A binder for this bacterial PTS EIIB type-2 domain-containing protein faces a chemically mixed site. A glycine-rich loop presents backbone polar groups, while nonpolar side chains and charged lysines lie on the surrounding helices and loops. The problem is to cover this surface while compensating its polar groups for the water they lose.

Target sequence: MIKKIMCFCGSGLGTSFVMEMNVKKALKNLGIEGVTVDHSTIDDVVQGAADLFICSADLLPNAEKAGKAIGLNNMVAVKEIQEKLKEVFEGEG

The starting design is an 85-residue helical minibinder: SRRAIRRYIRLLRLLIEDAREFMRQFRENVREIAELMEAGEEDEEELIEQLEDALEAYRAYFERRAREYPRAWRRLLRDLRNGNN

In silico complex, binder last:
Amino acid sequence: MIKKIMCFCGSGLGTSFVMEMNVKKALKNLGIEGVTVDHSTIDDVVQGAADLFICSADLLPNAEKAGKAIGLNNMVAVKEIQEKLKEVFEGEG
Amino acid sequence: SRRAIRRYIRLLRLLIEDAREFMRQFRENVREIAELMEAGEEDEEELIEQLEDALEAYRAYFERRAREYPRAWRRLLRDLRNGNN
């Protein structure tokens, strides 16, 4: 069960904040509750740090070493984030 | 000191690169919305929602940067003064 999501991108500055904001918006639009979302830097991406990692697509291989992950092509596109999150949470069964 | 100046220049470069990456994705998102409009693939309400999301991301990004920029400026002044000798 996914209860903690960690977002990260290369810089870890304003872009990761926007990613976190849009992930929260996507979860709300899907009616998913009880999930904590944070943003961080790649240095904090280790096994056990989160149940799901969300990152820029170019960083997906790095995130997958730490656990379950999805990569985003565009963090500004809330629709993309919603679609990918829907697939992940429907797979939880 | 020159070391303090180098650290601050590197911070400024990171801020620039972060902003360039945000603007790249923002422009691409707006281009995609425009393409959907021209193709007639989504209704008007959906396009408006996507535009609103993009504008909110734009506003949130730069509001976040505006708050952090004054903090970085004060740190620069402190570092430069402490490193003068």

All structures and mutational effects described here are computed rather than measured. Each step mutates the incumbent, the best design so far, and is compared with it.

## Step 1: D18H

If the binder takes on D18H, its engagement with the target will likely be impaired. Binder D18, on helix 1, hydrogen-bonds to target S11, T15 and the backbone of G14, and rests against L13. A small carboxylate suits such a cluster of hydroxyls and backbone amides, and a bulkier, largely neutral histidine probably does not. The variant cannot be placed reliably, so its contacts are unknown. D18 stays.

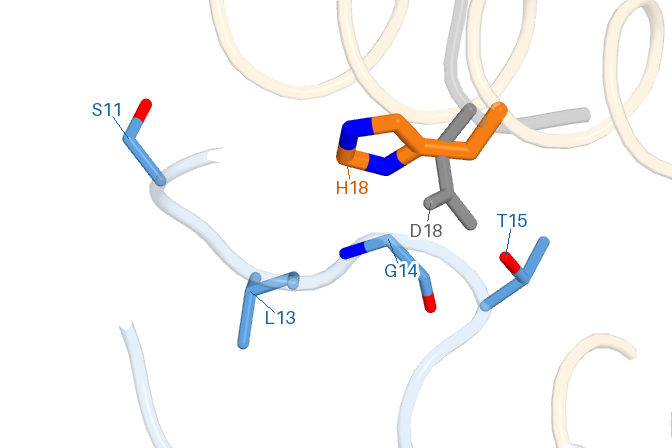
D18H, with the old side chain in gray, the new one in orange, and target S11, L13, G14 and T15 in blue. Dashes in these pictures mark polar contacts in a single prediction; the text counts only contacts that most of the models share.

## Step 2: R64K

The predicted affinity of the R64K variant comes out about even with the incumbent's. On binder helix 2, both arginine and lysine lie against target F17, suggesting that either long side chain can cover the ring. The incumbent is kept.

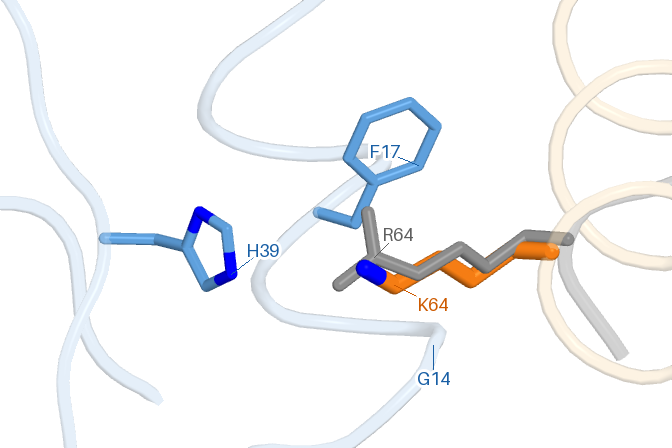
R64K beside target G14, F17 and H39.

## Step 3: F22W

Introducing F22W is expected to lower binding to the target. Binder F22, on helix 1, makes nonpolar contact with target V18 and M75. The larger indole may fit that surface less well, although the variant's placement is too uncertain to show how. F22 is retained.

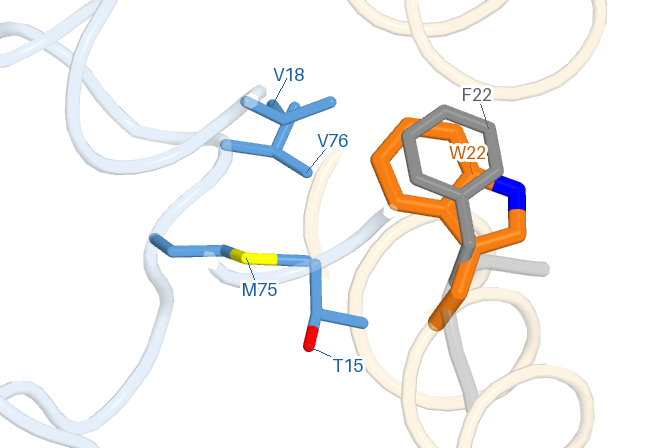
F22W with target T15, V18, M75 and V76.

## Step 4: E21Q+R65M

Of the incumbent and the E21Q+R65M variant, the better predicted binder is the variant. Binder E21, on helix 1, only grazes target T15, whereas Q21 packs against it. On helix 2, binder R65 scarcely reaches target L13 and G14, whereas M65 settles onto both. Binder D18 also gains a hydrogen bond to the target T15 backbone, and binder F22 reaches target V76.

Neutral side chains are plausibly easier to bury here than charged ones, but neither mutation can be credited alone. Both are carried forward.

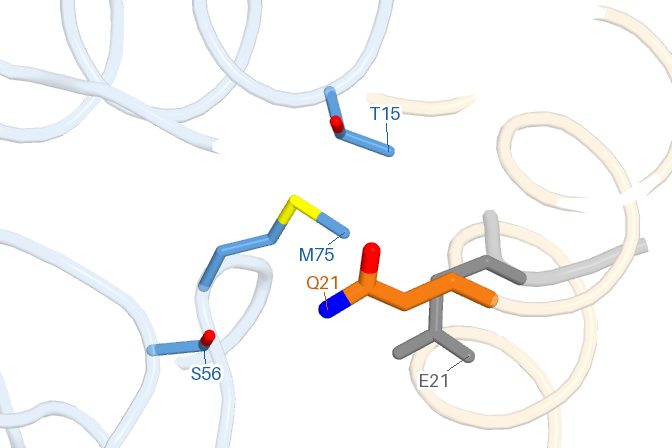
E21Q, one of the two mutations, with target T15, S56 and M75.

## Step 5: D18L

Under D18L, predicted affinity for the target goes down sharply. Binder D18 now hydrogen-bonds to target S11 and T15 and to the backbone at G14 and T15. Leucine has a similar branched shape but cannot form these bonds, which points to polar chemistry as the requirement. No dependable bound arrangement emerges for the variant, and D18 stays.

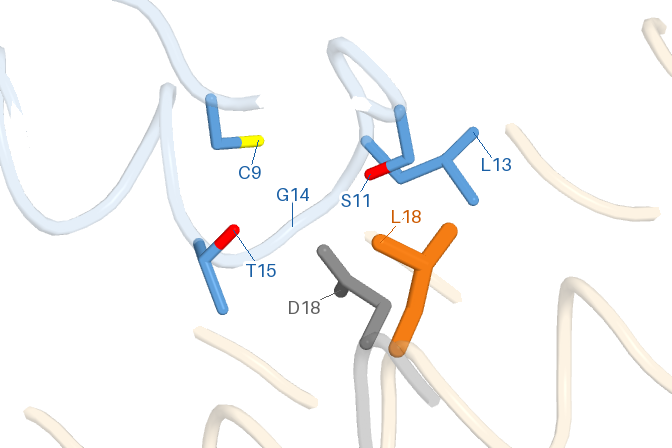
D18L laid onto the incumbent's pose, with target C9, S11, L13, G14 and T15.

## Step 6: Q25V

If the binder takes on Q25V, its engagement will likely be severely impaired. Binder Q25, on helix 1, touches target N74 and M75 and hydrogen-bonds to the M75 backbone. Valine keeps a backbone hydrogen bond to target N74 and touches N74 and V76, but loses M75. Binder E56 also leaves target M21. A short nonpolar side chain apparently cannot replace the reach and hydrogen bonding of glutamine, which is retained.

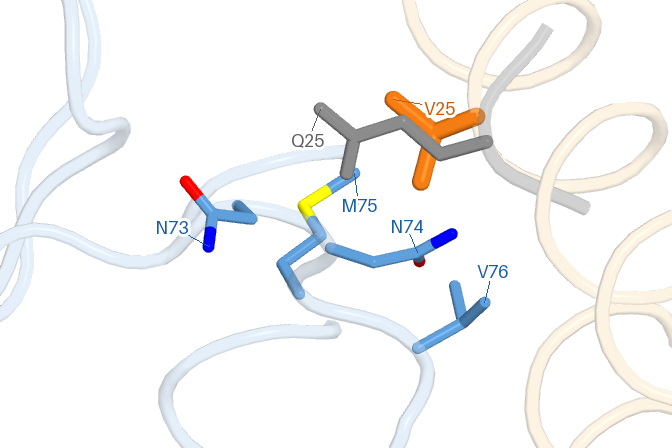
Q25V beside target N73, N74, M75 and V76.

## Step 7: R64I

Set against the incumbent, the R64I variant comes out roughly even in computed affinity. Binder R64 here contacts target F17 and hydrogen-bonds to H39, while isoleucine keeps only the F17 contact. Together with R64K, this suggests that covering the ring is sufficient and the charge adds little. The incumbent stands.

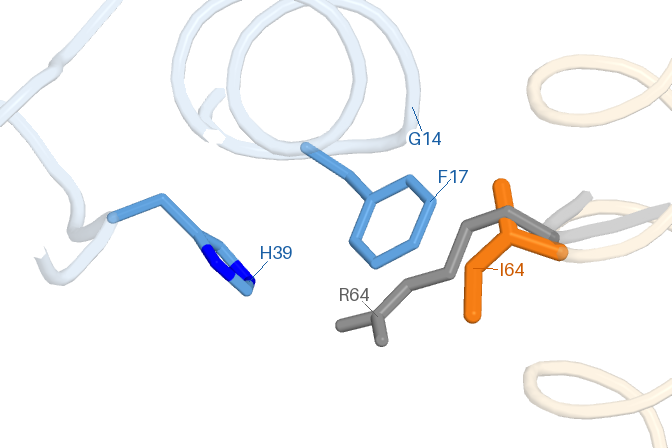
R64I with target G14, F17 and H39.

## Step 8: E46K

Introducing E46K is predicted to lower binding. Binder E46, on helix 2, forms a salt bridge with target K79, whereas lysine makes no lasting target contact, as might be expected of like charges. Binder E49 picks up a bridge to target K79, apparently without making up the loss, and binder F22 loses target V76. E46 stays.

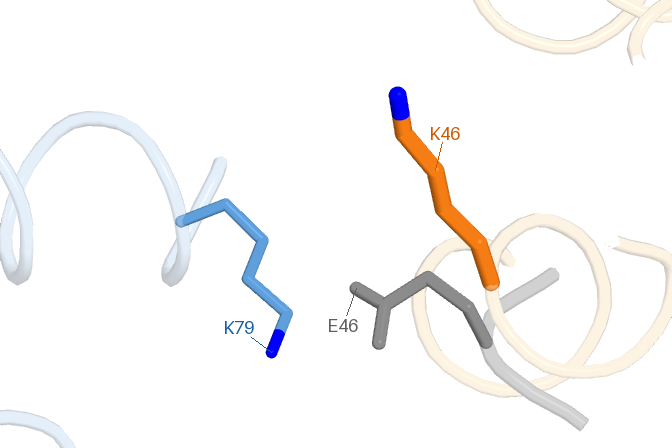
E46K and target K79.

## Step 9: D18H

Of the current incumbent and its D18H variant, the better predicted binder is the incumbent, by a wide margin. This time the histidine can be placed: it touches target S11 and bonds to its backbone, but the aspartate's hydrogen bonds to target G14 and T15 are gone. That loss probably outweighs a new contact between binder N29 and target A77. D18 is kept.

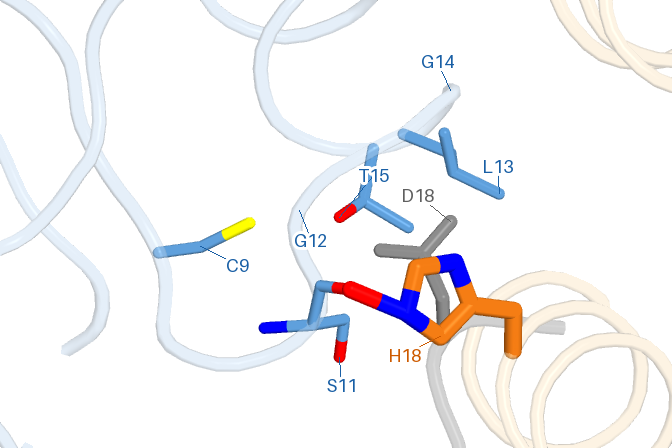
D18H with target C9 and the stretch from S11 to T15.

## Step 10: F22Y+E56V

Under F22Y+E56V, modelled affinity goes down. Binder Y22 keeps the contacts with target V18 and M75 but loses V76. On helix 2, binder V56 touches target M21, as the glutamate does. An added hydroxyl may be unwelcome on the nonpolar patch, but the two effects cannot be separated. Neither mutation is kept.

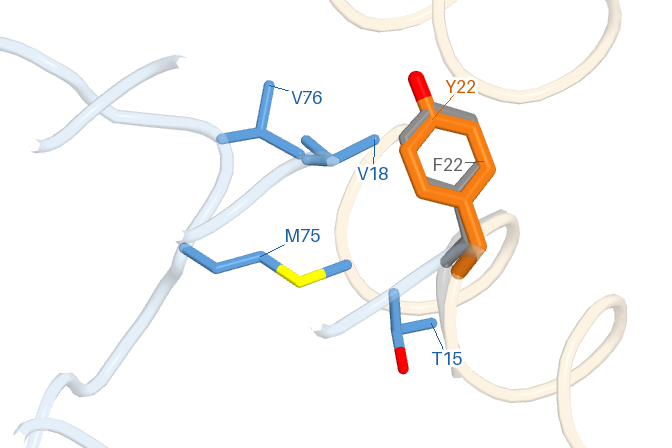
F22Y, one of the two mutations, with target T15, V18, M75 and V76.

## Step 11: I16R

If the binder takes on I16R, its engagement will likely be enhanced. Neither residue at this helix 1 position contacts the target steadily, yet the interface shifts. Binder Q21 gains a hydrogen bond to target D58, and binder E56 trades target M21 for a salt bridge with target K25. Binder D18 now packs against target G14, losing its bond to that backbone and its contact with L13. The contacts do not explain how the mutation causes this. R16 is carried forward.

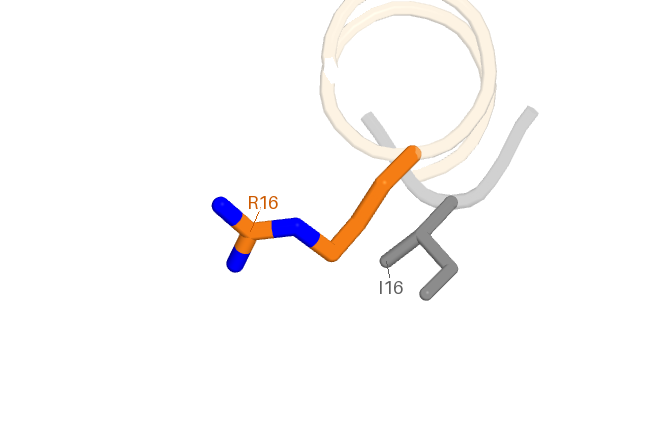
I16R, with no target residue near enough to draw.

## Step 12: L76F

The predicted affinity of the L76F variant comes out ahead of the incumbent's. Binder position 76, on helix 2, has no persistent target contact before or after. Packing within the binder might be involved, but the interface offers no explanation. F76 joins the incumbent.

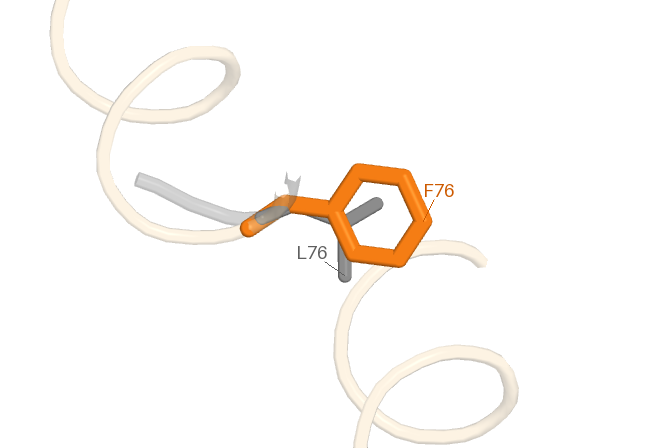
L76F, with no target residue close enough to show.

## Step 13: D18H+Q25Y

Introducing D18H+Q25Y is expected to lower binding greatly. Binder H18 merely brushes target S11 and T15, forfeiting the aspartate's hydrogen bonds to T15. Binder Y25 spreads over target N74, M75 and V76 and keeps the backbone bond to N74, but loses the bond to the M75 backbone. Binder Q21 loses target S56, D58 and M75, while binder N29 gains target A77.

Wider packing seems a poor exchange for these hydrogen bonds. Since D18H alone is already damaging in earlier steps, the tyrosine's share is unclear. Both are discarded.

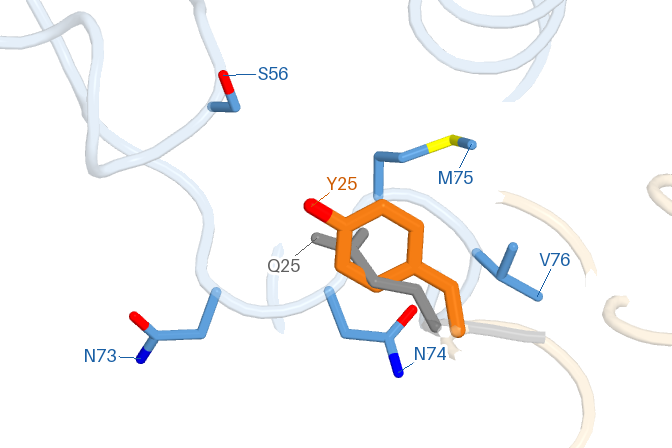
Q25Y, one of the two mutations, with target S56 and the stretch from N73 to V76.

## Step 14: F22W

Between the present incumbent and its F22W variant, the better predicted binder is the incumbent. Binder F22 rests on target V18 and V76, and tryptophan adds T15 and M75. These contacts alone do not explain the decline, though an awkward fit of the larger ring would agree with step 3. F22 stays.

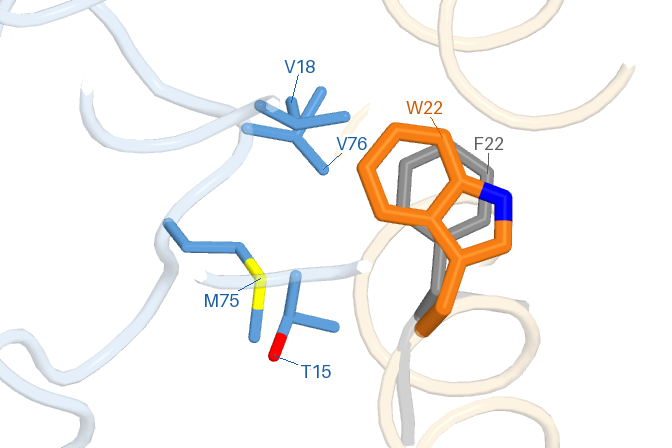
F22W among target T15, V18, M75 and V76.

## Step 15: D53N

Under D53N, computed affinity holds about steady. Binder D53, on helix 2, lies against target K25 and V78 and forms a salt bridge with the lysine. Asparagine keeps both contacts and substitutes a neutral hydrogen bond, which appears sufficient. The incumbent is unchanged.

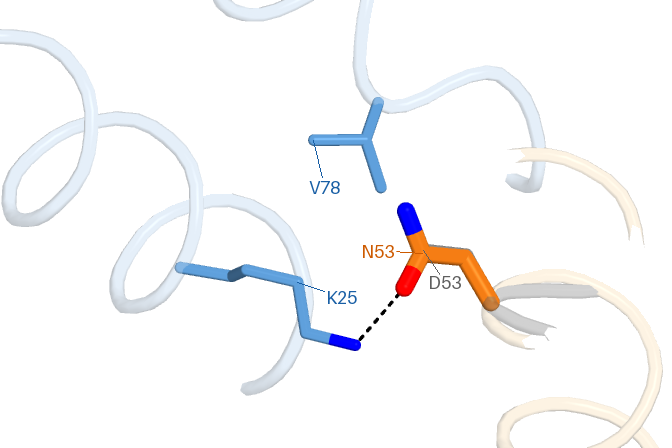
D53N beside target K25 and V78.

## Step 16: D18P

If the binder takes on D18P, its engagement will likely be greatly impaired. Proline touches only target S11, giving up the aspartate's packing against G14 and T15 and its hydrogen bonds to T15. Binder Q21 loses its bonds to target S56 and D58, and binder R64 its bond to the target L13 backbone, although binder N29 gains target A77. Like histidine and leucine, proline lacks the carboxylate, and it may also distort helix 1. D18 is retained.

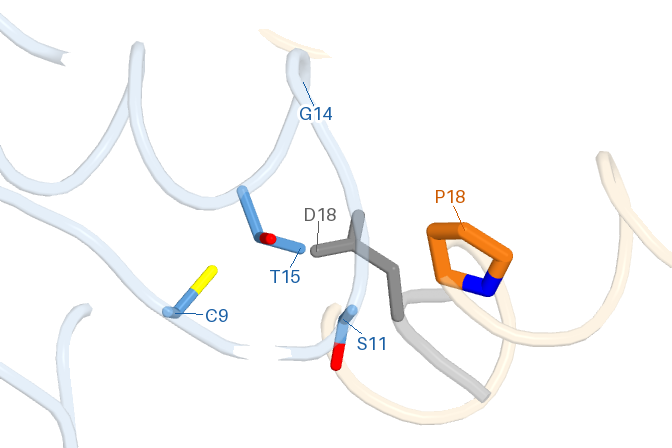
D18P with target C9, S11, G14 and T15.

## Final design and target preferences

The best design carries I16R+E21Q+R65M+L76F and is predicted to bind far better than the start, with a confidently modelled interface.

Final sequence: SRRAIRRYIRLLRLLREDARQFMRQFRENVREIAELMEAGEEDEEELIEQLEDALEAYRAYFERMAREYPRAWRRFLRDLRNGNN

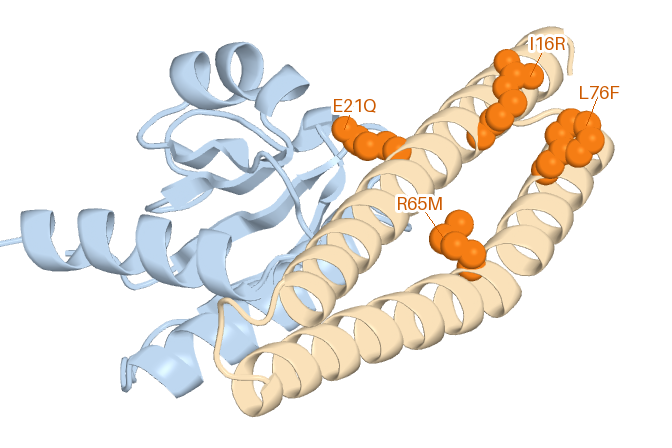
The final complex, with the target in pale blue, the binder in pale orange and side chains that differ from the start as orange spheres.

The predictions favor three anchors on binder helix 1: aspartate at 18 to hydrogen-bond around target T15, phenylalanine at 22 against target V18 and V76, and glutamine at 25 to reach the target M75 backbone. Neutral Q21 and M65 on the binder are favored as a pair, though only Q21 keeps clear target contacts in the final complex. Binder R16 and F76 help without steady contact, for reasons unresolved.

Helix 2 appears more tolerant. Arginine, lysine or isoleucine at binder position 64 can cover target F17, and aspartate or asparagine at 53 can pair with target K25. Binder A60 and Y61 also pack against the target but are untested.

The predictions disfavor reversing the charge of binder E46 near target K79, enlarging binder F22 and, most strongly, replacing binder D18 or Q25 with side chains that give up their hydrogen bonds to the target.